# A nanobody against the F113 face of UbiT

A phenylalanine, the first of two side by side on a helix, is the landmark of this site on UbiT, an accessory factor for anaerobic ubiquinone biosynthesis, here from Pseudidiomarina. Around it lie acidic residues, a pair of arginines, and a short strand that turns into another helix.

The target sequence, possibly one domain of the protein: MVIPKVVEQLPAVTKACLRYTPDALIAASMSAAMNQILRHELRRGEFAFLQHRWVRVQVTDLDFSFYVSVAADEARPRLQVSVREQAADVTMRGEMPSLLLMISNKVDPDTLFFRRKLLIAGDTELGLQIKNLLDTIELKERLPGFLYRLSDQVAEQILTQQSLTGVN

The starting nanobody: QVQLQESGGGLVQPGGSLRLSCAASGLTGDVYGMSWYRQAPGKERELVATTDSFDGSTQYADSVKGRFTISRDNAKNTVSLQMNSLKPEDTAVYYCNLLLMEGGSLKIYWGQGTQVTVSS

A model of the two together, with the target as the first chain:
């Protein structure tokens, strides 16, 4: 039940929302969400390779970047999120629709890299580790069923609008 | 079979220069990036220099900025590392690294390594 025009305007709306939201609130909200969604991988130590390393996620159509690392607590590791510009060991770069396709499991992430919709710059070994870990995470098992179905419909509409099927 | 062959390592006195080279052969896809890493005894492997296939940008470890220069010959699928003003702390095995789009998947390939020793 996803309206195509709403999906086409999603980046512009998101960019406007980010502009009017304080940085601290954005960072705290993203940190809370990411730590909740990824709690099992964090407890299993699967993000240990990020300790003392920073990943920049550059969302080019939103003119927005966020930075992720892992703060290791002896009892529970946590993801740290910053939205203030800083140095990073690796940058993963793309437009919001492409990043949504990657996390939705609608498109193999390698296809997005093959078509230059997503790019890795910097420490490429670190970047590939991140990509491969994210590839193992299925949002279907992490979201309430309604939210997953909505995200799935949005990703289907993005895929159709960007004409990614059959492109070579 | 994809193979990376490093060359140019050796023994050099402090303040000297070396040029490392890495030639890629057996490529089955598009090269996304080539990089140099190094590993000193008892330390973890670290990135030294990398070049981006998309916009040609380069990135260097802080410890080598201004002294090392990475360059790439796309026609020969060769990456080089010019190392000037070498210091004893640059002593390590230097590895070539290739990020390749092969069969629709991104894959990393490593060379065997070439030893660089900076000593009197």
């Amino acid at each position: 039940m996803v309206i195509p025009k709403v999906v086409e305007q999603l980046p512009a709306v998101t960019k406007a929302c980010l502009r009017y939201t304080p940085d601290a609130l954005i960072a705290a909200s993203m940190s809370a969400a990411m730590n909740q969604i990824l709690r099992h991988e964090l407890r299993r130590g699967e993000f240990a390779f990020l300790q003392h390393r920073w990943v920049r996620v550059q969302v080019t159509d939103l003119d927005f970047s966020f930075y992720v690392s892992v703060a290791a607590d002896e009892a529970r590791p946590r993801l740290q999120v910053s939205v203030r510009e800083q140095a990073a060991d690796v940058t993963m770069r793309g437009e919001m629709p492409s990043l949504l396709l990657m996390i939705s499991n609608k498109v193999d992430p390698d296809t997005l890299f093959f078509r230059r919709k997503l790019l890795i710059a910097g420490d490429t070994e670190l970047g590939l580790q991140i990509k491969n870990l994210l590839d193992t995470i299925e949002l279907k098992e992490r979201l309430p069923g309604f939210l997953y179905r909505l995200s799935d419909q949005v990703a289907e509409q993005i895929l159709t609008q960007q004409s990614l099927t059959g492109v070579n | 079979q994809v193979q990376l062959q490093e060359s140019g390592g050796g023994l050099v006195q402090p303040g000297g220069s070396l040029r490392l080279s890495c030639a890629a052969s057996g490529l089955t896809g598009d090269v996304y990036g080539m990089s140099w890493y190094r590993q000193a005894p008892g330390k973890e492997r670290e990135l030294v220099a990398t070049t981006d296939s998309f916009d040609g940008s380069t990135q260097y470890a802080d410890s080598v900025k201004g002294r090392f220069t990475i360059s790439r010959d796309n026609a020969k699928n060769t990456v080089s590392l010019q190392m000037n003003s070498l210091k004893p702390e640059d002593t390590a095995v230097y590895y070539c690294n290739l990020l390749l789009m092969e069969g629709g998947s991104l894959k990393i390939y490593w060379g065997q390594g070439t030893q660089v020793t900076v000593s009197s």

Both chains are numbered sequentially, so nanobody positions follow no antibody scheme. All structures and binding outcomes here were predicted computationally, and none was measured.

At the start, the nanobody's CDR3 laid M101, L106 and I108 across the target's F113, F114, L128 and E125, with L99 against T124. From CDR1, Y32 packed on the target's F113 and R116 and hydrogen-bonded to the backbone of F113 and F114. CDR2 reached the target's R116, L119 and G122, while framework residues Y37, L47 and W110 met its D123 and E125. Each round mutated the running best, and every mutation named is in the nanobody.

## CDR1 and CDR3 around T124 and F113

Round 1 introduced S35R, and predicted affinity decreased. The serine had only grazed the target's T124, and with arginine there the nanobody could not be placed with confidence. There was probably too little room for a long, charged side chain.

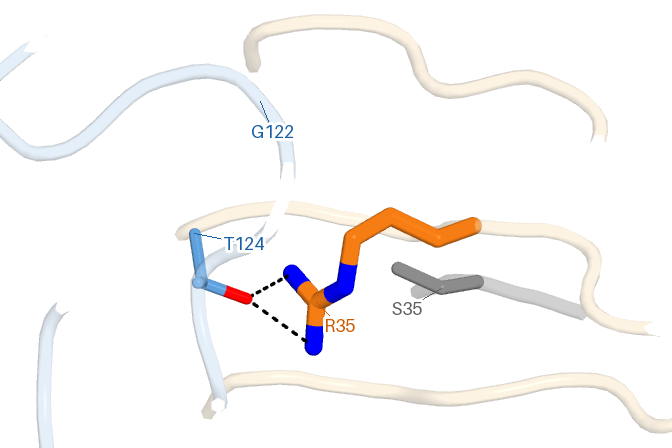
S35R near the target's G122 and T124, with the old side chain in gray, the new one in orange and target residues in blue. The close-ups each come from a single predicted structure, whose polar contacts are dashed; the text goes by what most predictions agree on, which may be fewer bonds.

In round 2, Y32L with L99S ranked worse than the starting design and left the binding mode uncertain. Leucine has no hydroxyl to replace the tyrosine's hydrogen bonds to the target backbone, and serine offers less surface than L99 had set against the target's T124. Either loss could have been responsible.

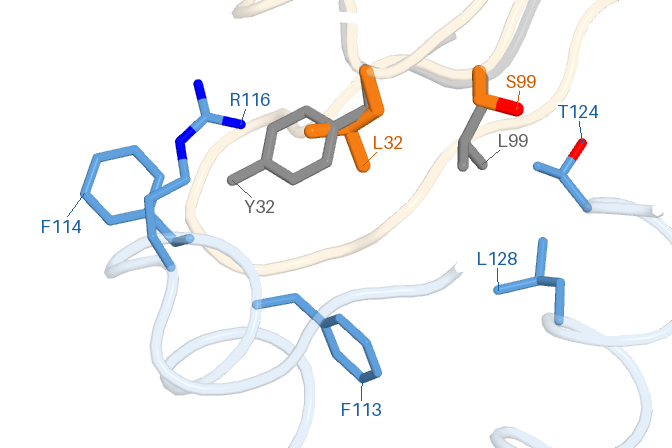
Y32L and L99S laid onto the earlier design's pose, with the target's F113, F114, R116, T124 and L128.

Y32D and S105E, paired in round 3, were computed to be unfavorable, and no reliable complex emerged. Aspartate removed the ring that had packed on the target's F113 and R116. Glutamate put a negative charge where serine had brushed the target's D110, so repulsion may also have contributed.

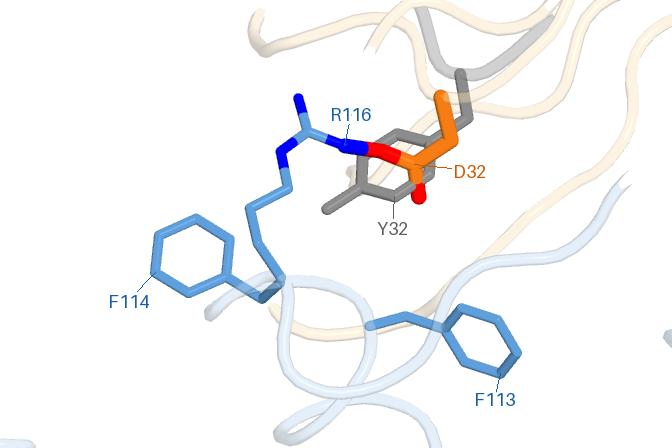
Y32D with the target's F113, F114 and R116.

The round 4 mutation, L106E, was expected to hurt. Leucine had rested on the target's F113 and L128, whereas the glutamate variant had no well-defined placement. Burying a carboxylate against two hydrophobic side chains would be costly, which likely explains the result.

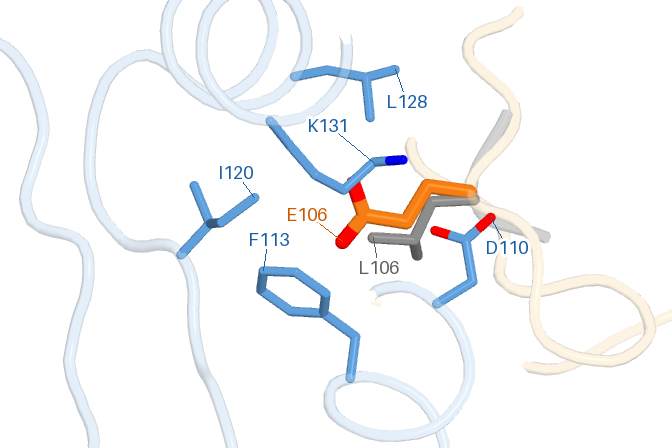
L106E laid onto the earlier design's pose, among the target's D110, F113, I120, L128 and K131.

With G33S in round 5, predicted affinity increased, and the variant became the running best. Glycine had made no consistent contact, and serine just reached the target's T124. Meanwhile the nanobody's Y32 lost its hydrogen bond to the F113 backbone and its packing on R116. These contacts hardly explain the gain, though serine may have restricted the loop's flexibility.

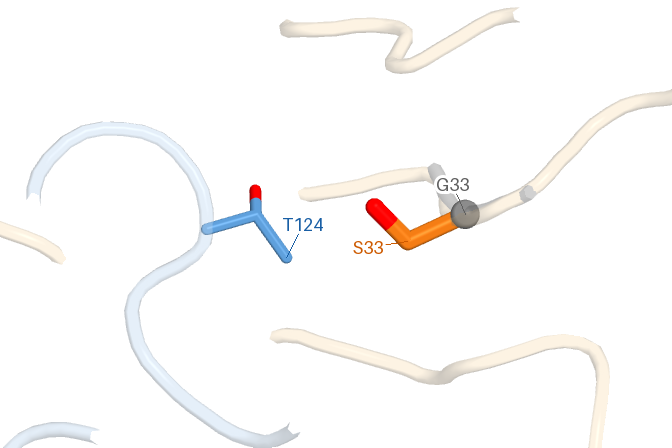
G33S beside the target's T124.

## The strand and its flanking acids

Round 6 combined S33D with D52E and ranked worse. The nanobody's S33 had been in light contact with the target's T124, its D52 had no steady partner, and the double mutant could not be positioned reliably. The nearby stretch of target, I120 to G122, offers no positive side chain to compensate a carboxylate.

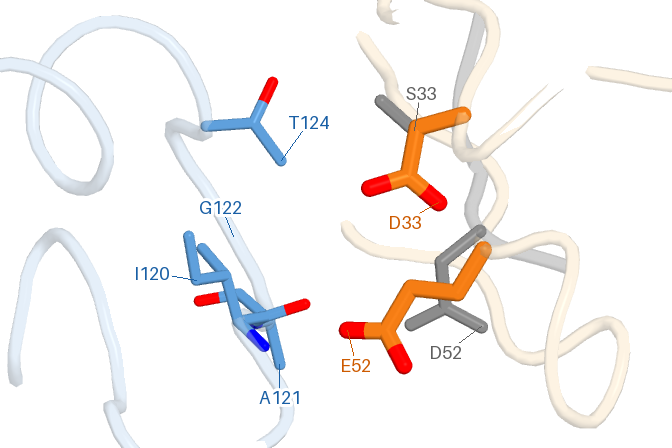
D52E and S33D with the target's I120, A121, G122 and T124.

Y32N, alone in round 7, caused a large decrease in predicted affinity. By then the tyrosine was hydrogen-bonded to the backbone of the target's L118, and the asparagine variant yielded no trustworthy model of the complex. Asparagine can form hydrogen bonds, but presumably lacked the reach and bulk of the ring.

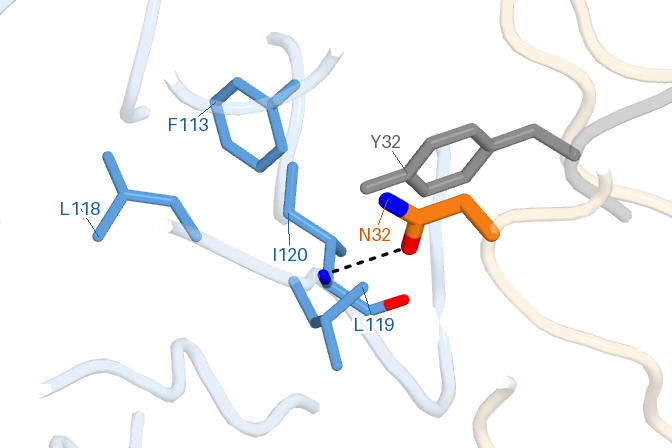
Y32N with the target's F113, L118, L119 and I120.

Round 8 brought D52L and S105K, a pair computed to be favorable and carried forward. Leucine made light contact with the target's L119 and I120, replacing an unpaired charge beside a hydrophobic strand. Where serine had only skimmed the target's D110, lysine packed against it and formed a salt bridge with the target's D108. Both changes make chemical sense, and their shares of the gain were not separated.

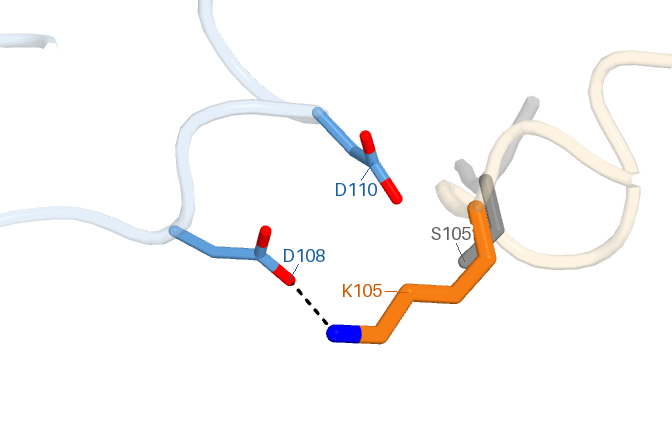
S105K with the target's D108 and D110.

## From L128 to the phenylalanine pair

I108L was expected to help in round 9, and it was kept. Leucine packed on the target's E125 and L128 just as isoleucine had, while the nanobody's Q59 gained contact with the target's A121. Moving the side chain's branch point may have let the nanobody settle a little differently.

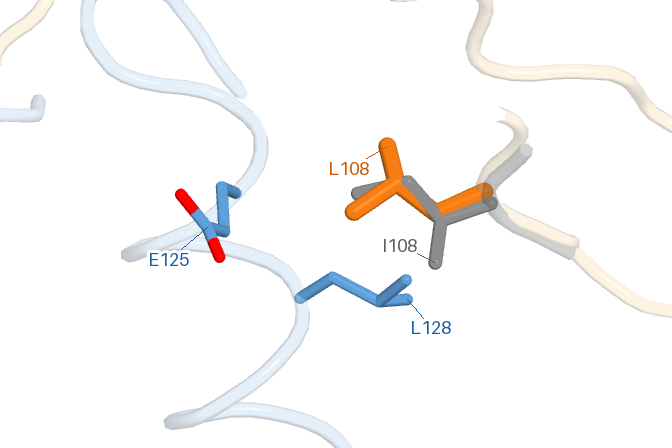
I108L against the target's E125 and L128.

In round 10, D30E with Y32V ranked far worse. Glutamate formed a salt bridge with the target's R116, where aspartate had only brushed F114. Valine, however, held no steady contact, giving up the tyrosine's packing on the target's F113 and its hydrogen bond to the I120 backbone. Given round 7, losing the tyrosine was the likelier cause.

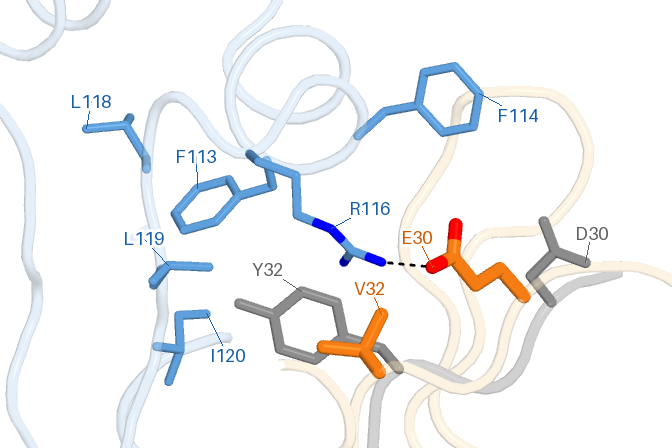
Y32V and D30E with the target's F113, F114, R116, L118, L119 and I120.

M101F and G104K together increased predicted affinity in round 11, giving a new running best. Phenylalanine took over methionine's contacts with the target's F113 and F114, setting a ring against two rings. Glycine had lain at the edge of the target's D108 and D110, whereas lysine packed on F114, though close to the like-charged R115. Elsewhere, the nanobody's Q59 gained contact with the target's G122, and its L106 lost contact with K131.

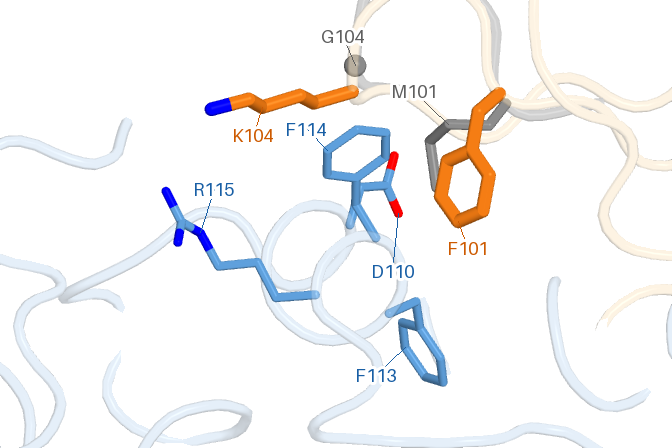
M101F and G104K with the target's D110, F113, F114 and R115.

Round 12 tested K104S, which left predicted affinity about the same, so lysine stayed. Serine still packed on the target's F114 and removed the charge near R115. The lysine's length and charge therefore seemed dispensable, hinting that F101 mattered more in the previous round, although any residue larger than glycine at 104 might also have helped.

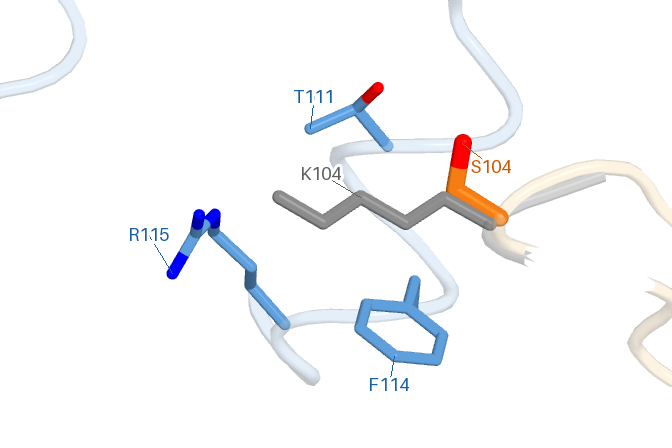
K104S with the target's T111, F114 and R115.

The round 13 pair, F101M and L108N, was computed to be unfavorable. Methionine still lay on the target's F113 and F114, while asparagine kept contact with L128 but lost E125. The nanobody's L106 also lost its packing and backbone hydrogen bond with the target's D110. Either mutation could have loosened CDR3.

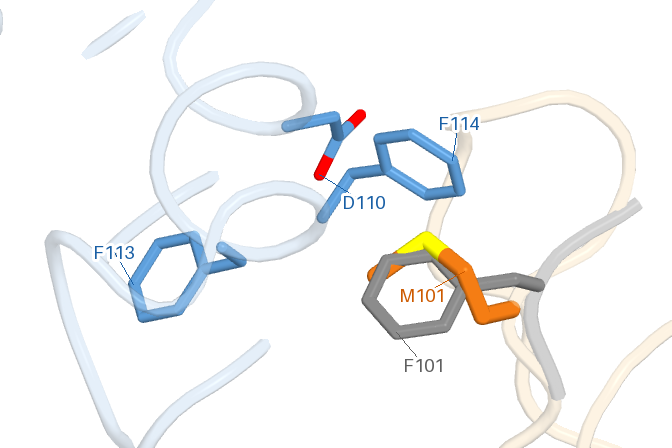
F101M with the target's D110, F113 and F114.

## The surface facing T124

Predicted affinity fell sharply with S35Y and L99V in round 14. Both original residues had touched the target's T124 lightly, L99 also reaching L128, and the variant had no dependable docking arrangement. Crowding at 35 would agree with round 1, but the shorter valine may have contributed.

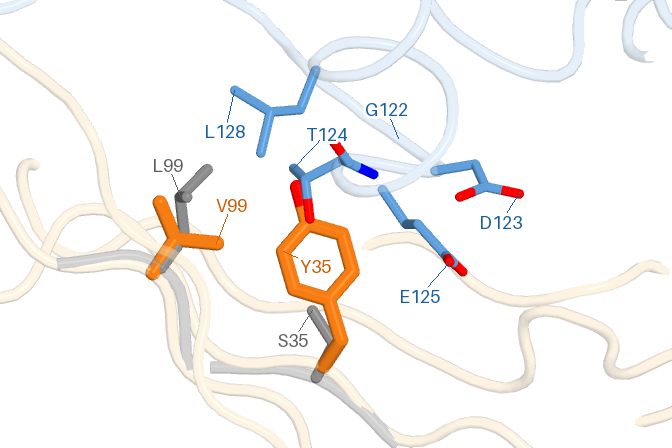
S35Y and L99V laid onto the earlier design's pose, with the target's G122, D123, T124, E125 and L128.

L99F ranked worse in round 15. The ring packed on the target's T124 and L128 more fully than leucine had, but the nanobody's L106 lost its own contact with L128. The added bulk seems to have come at its neighbor's expense.

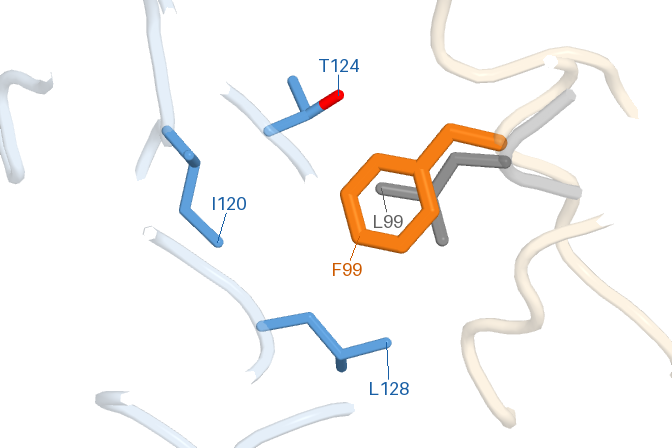
L99F with the target's I120, T124 and L128.

## The loops on either side of F113

In round 16, G103A was computed to be roughly neutral and was not adopted. Glycine had grazed the target's F114, and alanine had no regular partner. The nanobody's L106 regained contact with the target's K131, and its K104 was no longer close to R115, to no net effect.

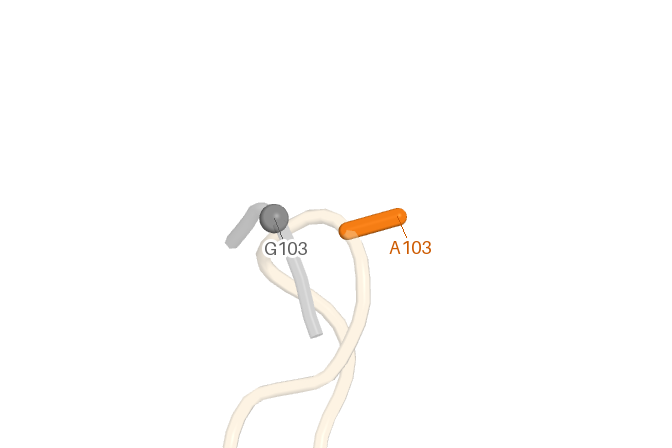
G103A, with no target residue close enough to be drawn.

Y32K, in round 17, was expected to hurt severely. The tyrosine had been packing on the target's L119 and I120 and hydrogen-bonding to the I120 backbone, and with lysine the predicted placement became unreliable. A flexible, charged chain was probably a poor substitute for a ring on this hydrophobic strand.

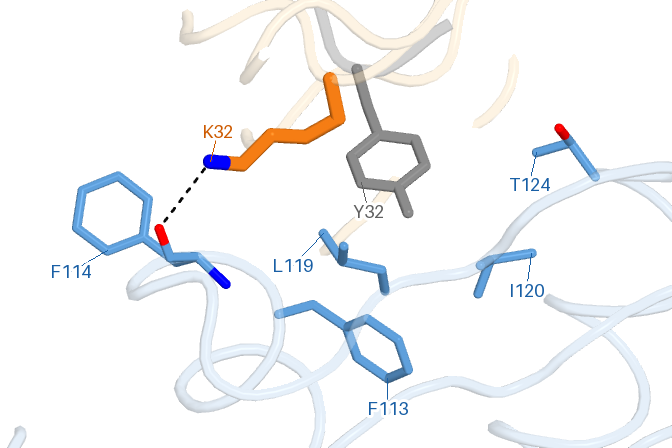
Y32K with the target's F113, F114, L119, I120 and T124.

Round 18 made L106H, which ranked far worse. Leucine had packed on the target's D110, F113 and L128, with its backbone hydrogen-bonded to D110. Histidine retained the contacts with F113 and L128 and a hydrogen bond to D110, but no longer packed on that aspartate. So modest a change in contacts does not fully explain the drop, though histidine, like glutamate in round 4, brought polarity to a hydrophobic patch.

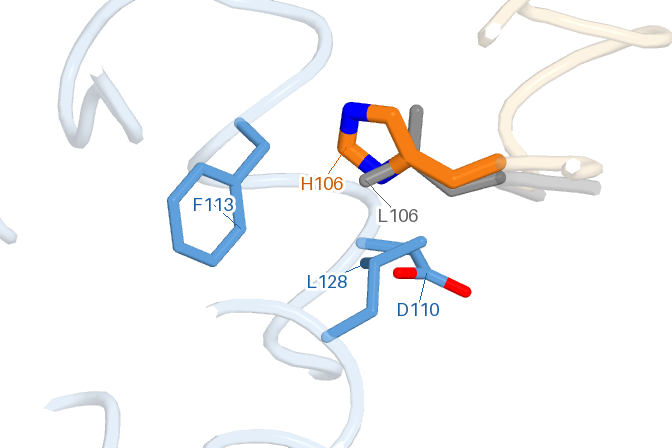
L106H with the target's D110, F113 and L128.

## The assembled interface

The best design overall came from round 11 and carried G33S, D52L, M101F, G104K, S105K and I108L. It ranked far better than the start, with a confidently predicted interface.

Its sequence: QVQLQESGGGLVQPGGSLRLSCAASGLTGDVYSMSWYRQAPGKERELVATTLSFDGSTQYADSVKGRFTISRDNAKNTVSLQMNSLKPEDTAVYYCNLLLFEGKKLKLYWGQGTQVTVSS

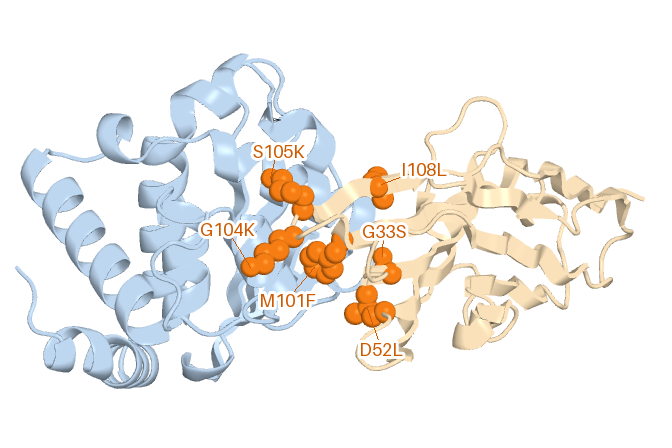
The whole final complex, with the target in pale blue, the nanobody in pale orange and side chains that differ from the start as orange spheres.

The predictions favor hydrophobic CDR3 side chains over the target's F113, F114 and L128. That meant leucine at nanobody positions 106 and 108 and, less certainly, phenylalanine at 101. They also favor tyrosine at 32, which ended up packing on the target's L119 and I120 and bonding to the I120 backbone. Every variant that replaced it ranked worse.

Facing the target's T124, the preferred residues were modest in size: serine at 33, which hydrogen-bonded to it in the final model, serine at 35 and leucine at 99. Leucine at 52, on the target's L119 and A121, was favored jointly with lysine at 105, which formed salt bridges with the target's D108 and D110. The nanobody's Y37, L47, T50, F54, Q59 and W110 completed the interface along the target's R116, G122, D123 and E125, but were never varied.

Positions 103 and 104 tolerated the changes tried. The predictions argue against extra bulk at 35 or 99, against polar or charged residues at 106 and, more tentatively, against acids facing the target's strand or D110. A new salt bridge or fuller packing was not enough when the hydrophobic contacts nearby suffered.